# Reading the interface of a minibinder for a DUF7706 protein

The surface covered by this binder was mostly helical, with aromatic and aliphatic side chains set among charged residues and stretches of accessible backbone. It belonged to a DUF7706 family protein from Undibacterium, and the sequence used may represent one domain of that protein.

Target sequence: MKTWGCSEMRTVKITSYMNADQAEALAQFFKRIGFSEFKQLAVSIDEAYLMQEGALKVADGLADNGFAPR

Starting 91-residue minibinder: SNPPAEAKKVKIYFLKNNARSIKDELEKAESMSASDLESLIRVGRSFLSTIENADFDEDEDDPDLDELKKTAKELANALIKASAILAKKKS

The two are predicted to dock like this:
């Protein structure tokens, strides 16, 4: 079951600037990456899911700014 | 007003691809340790909830959204099967 970390409600705001080509390439990256890639990089399945959740937030930001994968 | 239709598809594709990836990992349940399988089931249930809480415009017919819904159902079924396998490993 969920532990203490999820219930703390601590949030972080990240602001970054990149050009449109970079944003488009990153959107393609998020289209291609899957849980198995996160699992390969993470030390645990729970960490892989945290990576996935964080990636989803960035992908949402790209979508909100009109960058869609092909 | 809505963002461009293409922008919505980033989220649909991300959710679909990852739901399928988790489903594929769950299909290896028999060869997983009970601890890893328990974590994967927890992750899969949390991700299914994420899909269900996503706010998509359902007034439009969208084959990609239909595919996401189908994949989410497949993930739900895989979670049921994996849970039975976990119970067997713990008995």
């Amino acid at each position: 079951m969920k532990t203490w970390g999820c219930s703390e409600m601590r949030t972080v705001k990240i602001t970054s600037y990149m050009n449109a080509d970079q944003a488009e390439a990153l959107a393609q990256f998020f289209k291609r990456i899957g849980f198995s890639e996160f699992k390969q990089l993470a030390v645990s399945i729970d960490e892989a899911y945290l990576m996935q959740e964080g990636a989803l937030k960035v992908a949402d930001g790209l979508a909100d700014n009109g960058f869609a994968p092909r | 007003s809505n963002p461009p239709a293409e922008a919505k598809k980033v989220k649909i594709y991300f959710l679909k691809n990852n739901a399928r990836s988790i489903k594929d990992e769950l299909e290896k349940a028999e060869s997983m340790s009970a601890s890893d399988l328990e974590s994967l089931i927890r992750v899969g249930r949390s991700f299914l909830s994420t899909i269900e809480n996503a706010d998509f415009d359902e007034d439009e017919d969208d084959p990609d959204l239909d595919e996401l819904k189908k994949t989410a159902k497949e993930l739900a079924n895989a979670l049921i099967k994996a849970s039975a396998i976990l119970a067997k490993k713990k008995s």

Initially, the binder's opening loop lay near the target's D60 and A63. Its first helix ran across target residues F30, F35, Q52 and L56, while its second met I45, D46 and Y49.

All structures and effects on binding here were computed, reflecting a structure prediction model's judgment of the interface rather than any measurement. Each trial mutated the binder and was compared with the parent sequence, meaning the best design up to that point.

## Trial 1: F14L

F14, in the binder's first helix, rested against the target's F30, Q52, A55 and L56. Replacing it with leucine was expected to enhance affinity, and F14L entered the parent sequence. The pose shifted: L14 touched target L56 and A59, and binder K11 formed a salt bridge with target D64. The gain may have come from this repositioning, since leucine itself covered less of the target.

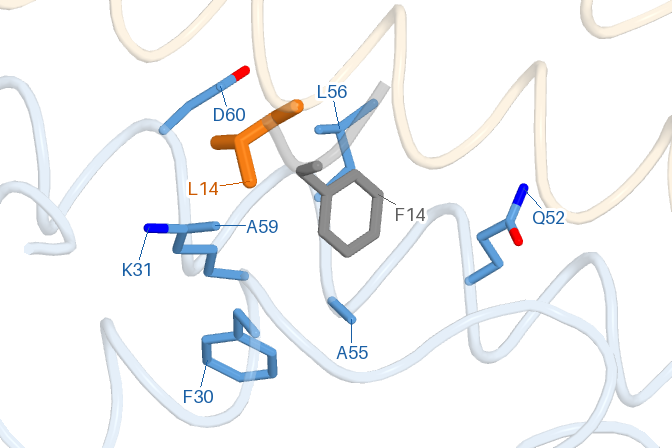
F14L near target F30, Q52, L56 and A59, with the old side chain in gray, the new one in orange and target residues in blue. The close-ups each come from a single predicted structure, whose polar contacts are dashed; a bond that most other predictions lack is treated as absent in the text.

## Trial 2: V43T

V43T changed a second-helix valine that contacted the target's I45 and Y49. The prediction was for reduced affinity, so valine stayed. T43 touched target F35 and Y49. Threonine resembles valine in shape but carries a hydroxyl, which may have been poorly accommodated between these aromatic rings.

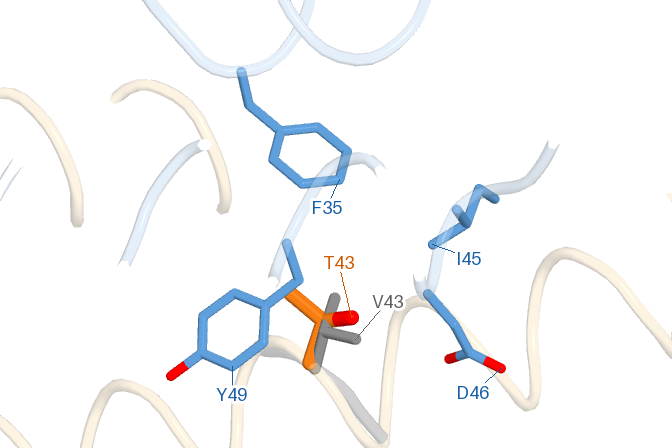
V43T beside target F35, I45 and Y49.

## Trial 3: K11P + V43A

Binder K11, in the opening loop, lay against target D60 and paired with D64, while binder V43 touched target I45 and Y49. Together, the mutations were expected to reduce affinity and were dropped. P11 kept D60 without the salt bridge, A43 kept only Y49, and binder V10 lost target A63 and A68. The loop may have loosened, but neither mutation could be blamed individually.

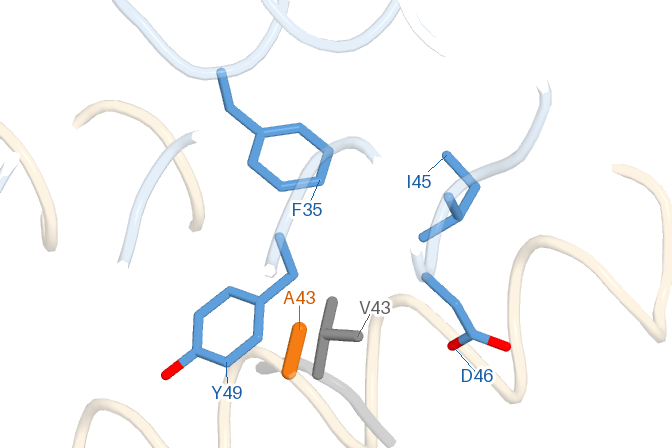
V43A with target F35, I45 and Y49.

## Trial 4: K11H + E25D

This trial altered K11, the partner of target D60 and D64, along with first-helix E25, which touched target F35 and S36 and formed a salt bridge with K39. A large reduction in affinity was predicted, and the parent sequence stood. The model could not place the variant reliably. Histidine is usually uncharged and aspartate is shorter than glutamate, so both charge pairs may have suffered.

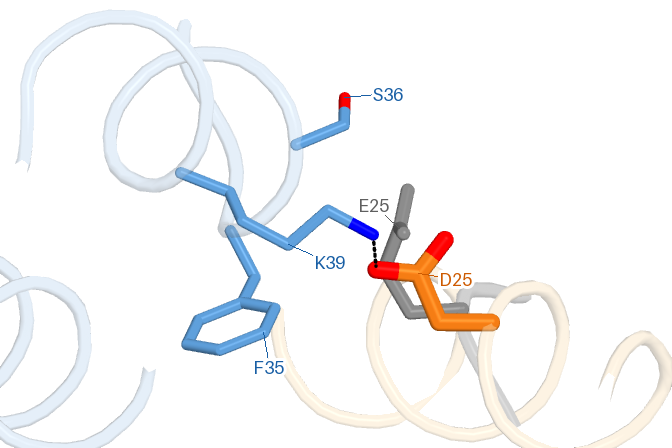
E25D near target F35, S36 and K39.

## Trial 5: K11N

K11N on its own replaced the lysine contacting target D60 and D64. Expected affinity fell, so lysine was retained. N11 only grazed target D60, A63 and A68, and binder N2 lost target G66. Asparagine apparently offered neither a charge pair nor close packing to secure the loop.

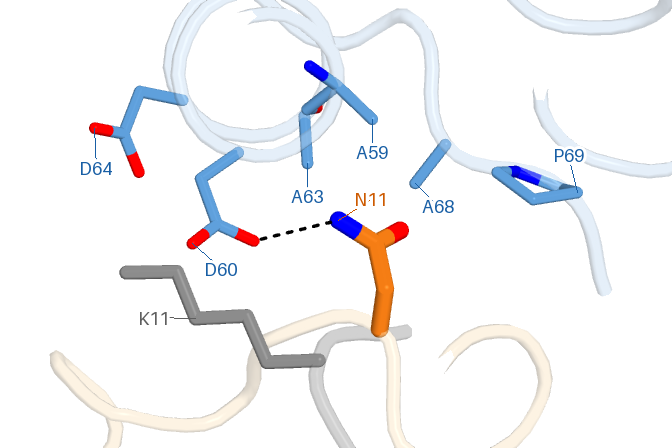
K11N among target D60, A63, D64 and A68.

## Trial 6: N2S + E25A + R42Y

Binder N2 touched target G66 and hydrogen-bonded to the backbone of A63. Binder E25 and R42 formed salt bridges with target K39 and D46, respectively. Changing all three was expected to reduce affinity sharply, and the set was discarded. No dependable bound structure emerged. Removing charged partners from both helices was a plausible cause, although the effects were not separated.

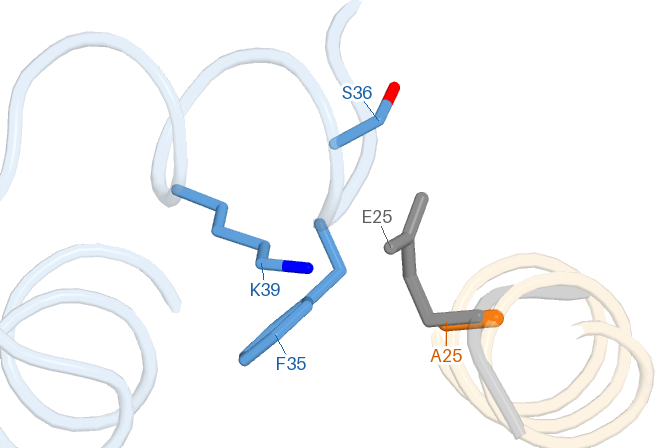
E25A near target F35, S36 and K39, with the variant laid onto the earlier design's pose.

## Trial 7: K11S + V43I + E60D

Binder K11 contacted target D60 and D64, binder V43 met target I45 and Y49, and the binder's own E60 sat in a loop without steady target contact. Predicted affinity dropped steeply with this combination, leaving the parent sequence unchanged. The binder's placement was too uncertain to read contacts. Losing lysine's charge or adding bulk at position 43 could each have contributed.

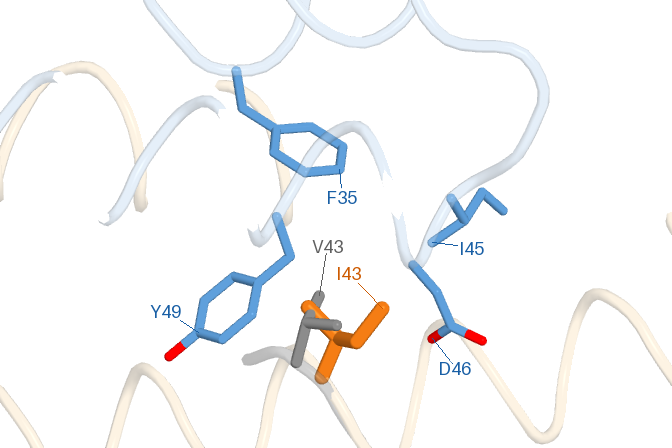
V43I beside target F35, I45 and Y49.

## Trial 8: P3S + V43G

P3, near the binder's N-terminus, had no consistent target contact, whereas V43 leaned on target I45 and Y49. The pair was expected to enhance affinity, and both mutations were carried forward. S3 remained uninvolved and G43 merely brushed Y49. Elsewhere, binder A7, Y13 and L14 gained contacts with target A63, the K31 backbone and K31, respectively. Glycine usually destabilizes a helix, but here the space it left may have let the binder settle differently. A contribution from P3S could not be excluded.

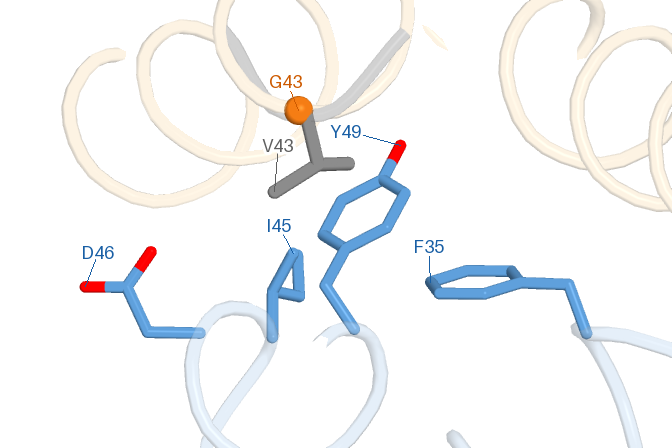
V43G facing target F35, I45 and Y49.

## Trial 9: N2E + G43I

Binder N2 rested on target G66, and binder G43 lay at the edge of target Y49. With these mutations came a large expected reduction in affinity, and neither was kept. E2 still touched G66, while I43 met F35 and Y49. However, binder Y13 and N18 lost backbone hydrogen bonds to target K31 and F35. Isoleucine may have displaced the first helix, though the new charge at position 2 remained another possible cause.

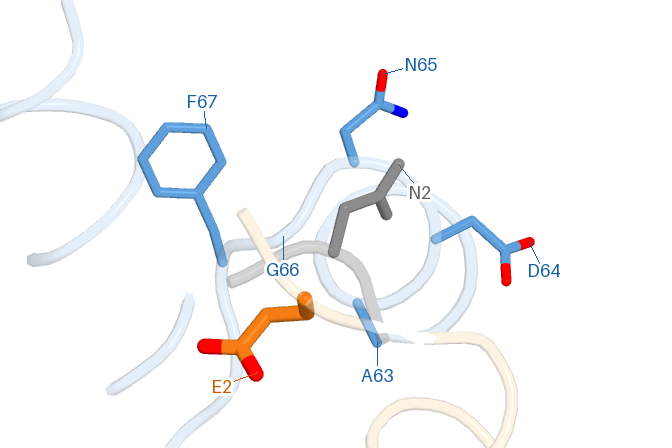
N2E near target A63, D64 and G66.

## Trial 10: L14Y + N17T

In the first helix, L14 contacted target K31 and L56, and N17 hydrogen-bonded to the backbone of target I33. The double mutation was expected to reduce affinity greatly and was set aside. Y14 lay against target Q52, A55 and L56 and bonded to the Q52 backbone, but T17 made only glancing contacts. Threonine's shorter reach or the fit of tyrosine's hydroxyl could have been responsible.

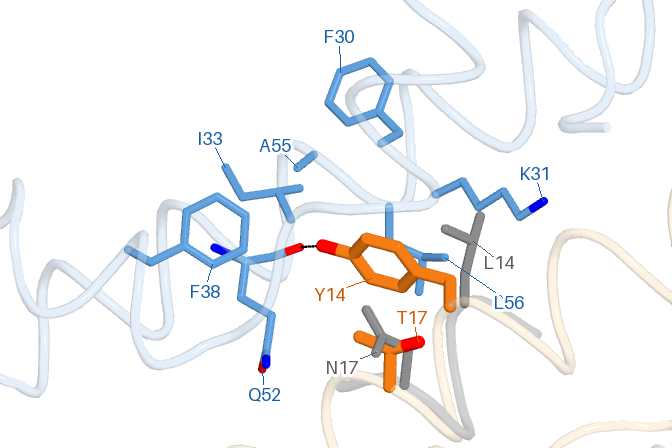
L14Y + N17T with target K31, I33, Q52, A55 and L56.

## Trial 11: A7K + Y13A + L14K

Binder A7 touched target A63, binder Y13 packed against and hydrogen-bonded to target K31, and binder L14 met target K31 and L56. The model predicted much lower affinity for the triple mutant, which was not adopted. K7 paired with target D64, and binder K11 switched to D60. A13 had no lasting contact, while K14 lay against target L56 and A59. The charge pairs probably could not offset losing an aromatic ring and placing a charge on a nonpolar patch.

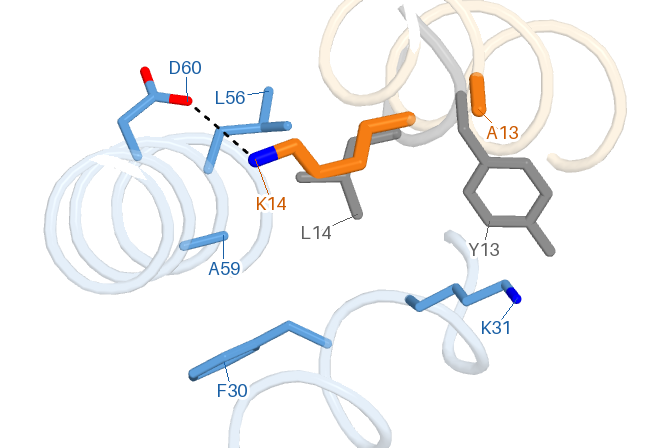
L14K + Y13A near target F30, K31, L56 and A59.

## Trial 12: E6D + N18I + E74S

Binder E6 skimmed target A68, and third-helix E74 had no steady contact. Binder N18 touched target G34 and hydrogen-bonded to Q52 and the F35 backbone. These mutations were expected to reduce affinity, so the parent sequence remained. D6 and S74 were uninvolved, and I18 packed against target Q52 and L56. Isoleucine cannot reproduce an amide's hydrogen bonds, making N18I the likeliest, though unproven, cause.

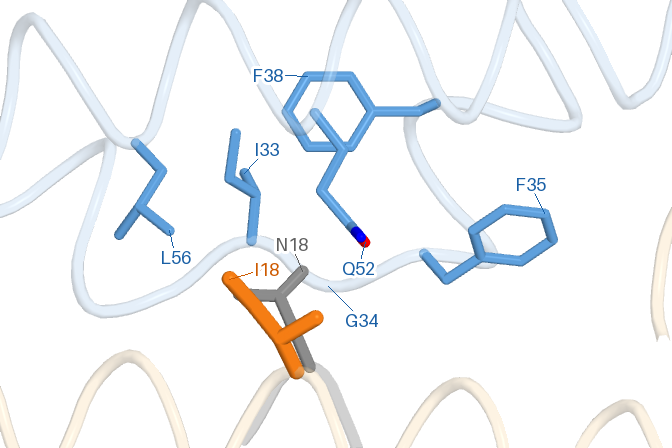
N18I among target G34, F35, Q52 and L56.

## Trial 13: A7L + Y13E

Binder A7 sat against target A63, while binder Y13 engaged target K31 through packing and a backbone hydrogen bond. Lower affinity was the predicted result, and the pair was dropped. L7 kept A63 and E13 formed a salt bridge with K31, but binder N17 and N18 lost their bonds to the target's backbone. The new charge pair may have been a poor substitute for tyrosine's support of the helix, although A7L was not tested separately.

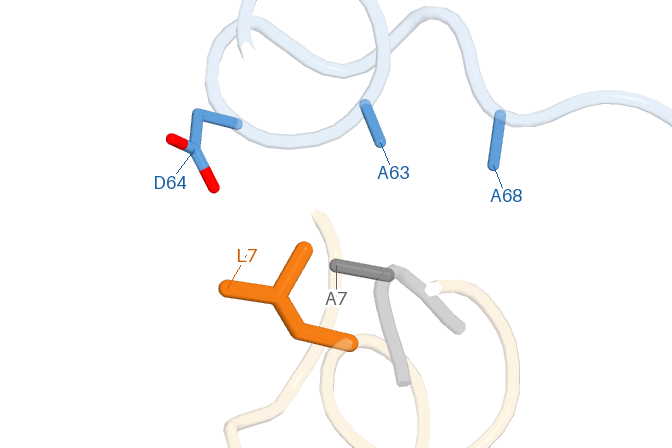
A7L beside target A63, D64 and A68.

## Trial 14: A7G + K11P + L14F

Binder A7 contacted target A63, binder K11 engaged target D60 and D64, and binder L14 touched target K31 and L56. This combination was expected to enhance affinity greatly and became the parent sequence. In a shifted pose, G7 left the interface and P11 settled against target A59, D60 and A63. F14 reached target F30, F38, Q52, A55, L56 and A59, while binder Y13 gained target F30 and A68. Proline's rigid ring may have positioned the start of the helix so that both aromatics fitted better, but this trial could not divide the credit.

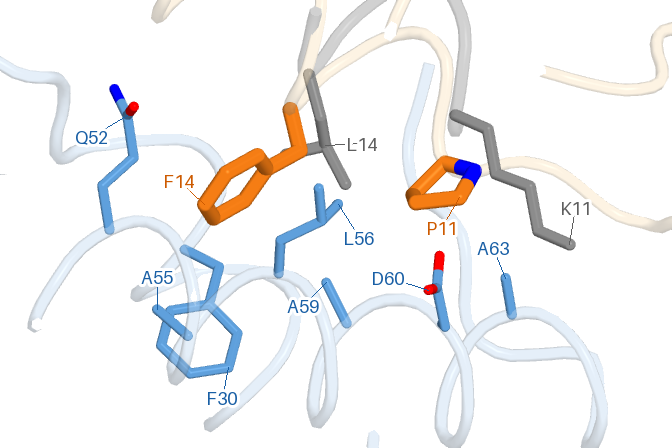
L14F + K11P against target F30, L56, A59, D60 and A63.

## Trial 15: P11S

P11S replaced the proline resting on target A59, D60 and A63. Expected affinity declined sharply, and proline was retained. S11 hydrogen-bonded to D60, but binder Y13 lost target F30 and A68, and binder K9 lost target A63. This single change suggested that proline organized its neighbors in this background.

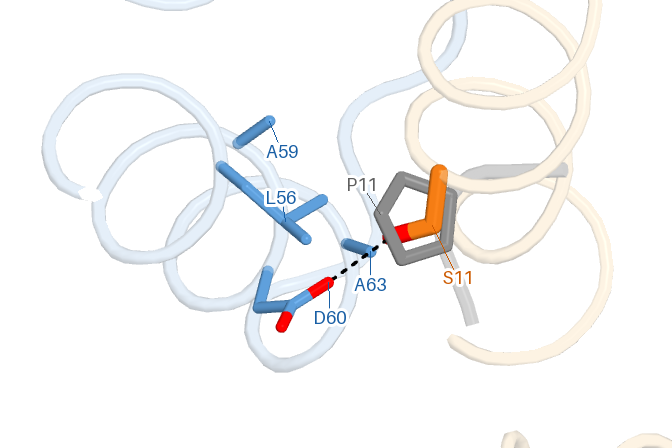
P11S near target A59, D60 and A63.

## Trial 16: F14L

Binder F14 now spanned the target patch formed by F30, F38, Q52, A55, L56 and A59. Here, leucine was expected to reduce affinity greatly, so phenylalanine stayed. L14 touched only L56, and binder P11 and Y13 also lost contacts. The same mutation had been favored in trial 1, suggesting that the ring's value depended on the surrounding sequence and pose.

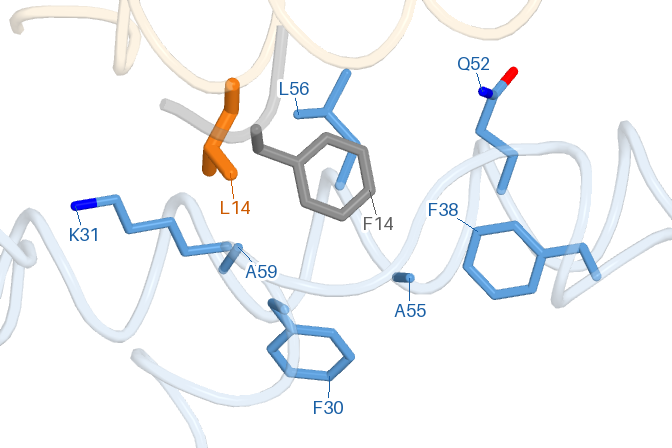
F14L with target F30, F38, L56 and A59.

## Trial 17: G43L

G43L added a side chain where the binder made only faint contact with target Y49. A large loss of affinity was predicted, and glycine was kept. L43 reached target I45 and Y49, but binder I22 lost Y49, and binder L40 lost both I45 and its backbone hydrogen bond to Y49. Leucine probably obstructed the close approach that glycine allowed.

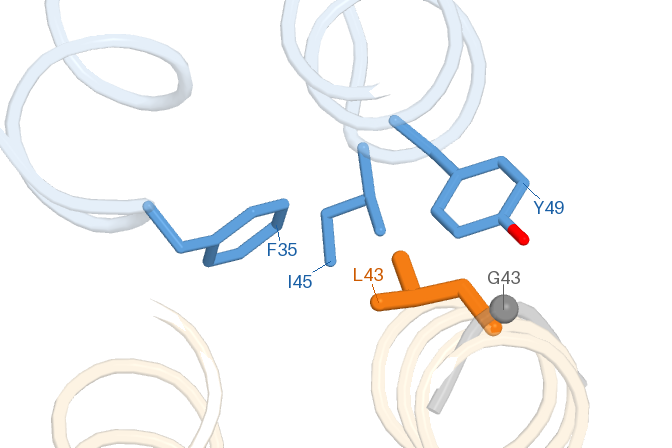
G43L beside target F35, I45 and Y49.

## What this target wants from a binder

The best design came from trial 14 and differed from the start by P3S + A7G + K11P + V43G. Its interface was confidently modelled, and it was expected to enhance affinity greatly over the starting design.

Final sequence: SNSPAEGKKVPIYFLKNNARSIKDELEKAESMSASDLESLIRGGRSFLSTIENADFDEDEDDPDLDELKKTAKELANALIKASAILAKKKS

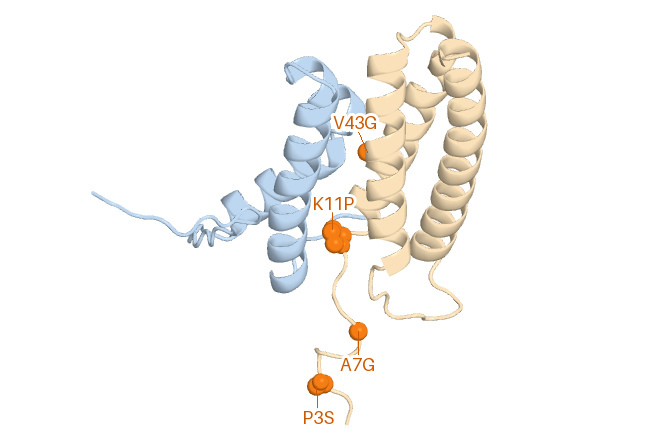
The final complex, with the target in pale blue, the binder in pale orange and side chains that differ from the start as orange spheres.

The predictions favored proline at binder position 11, against target A59, D60 and A63, together with phenylalanine at 14, on the patch around target F30, F38 and L56. At 43 they favored glycine, apparently leaving room for target Y49 to meet the binder's backbone. Single mutations supported each choice, though only within this final background.

Evidence from combined mutations also favored keeping aromatic Y13 near target F30 and K31, and the amides of N17 and N18 for hydrogen bonds to the target's backbone and Q52. The same held for binder E25 and R42, opposite target K39 and D46. Binder I22 and L40 supplied nonpolar contact with target F35 and Y49 but were never varied.

In this arrangement, the predictions argued against bulk at 43, a small polar residue at 11, and leucine at 14. Replacements at 13 and 18, or a charge at 14, also appeared only in disfavored variants. A new salt bridge or hydrogen bond was not enough when neighboring residues lost their fit.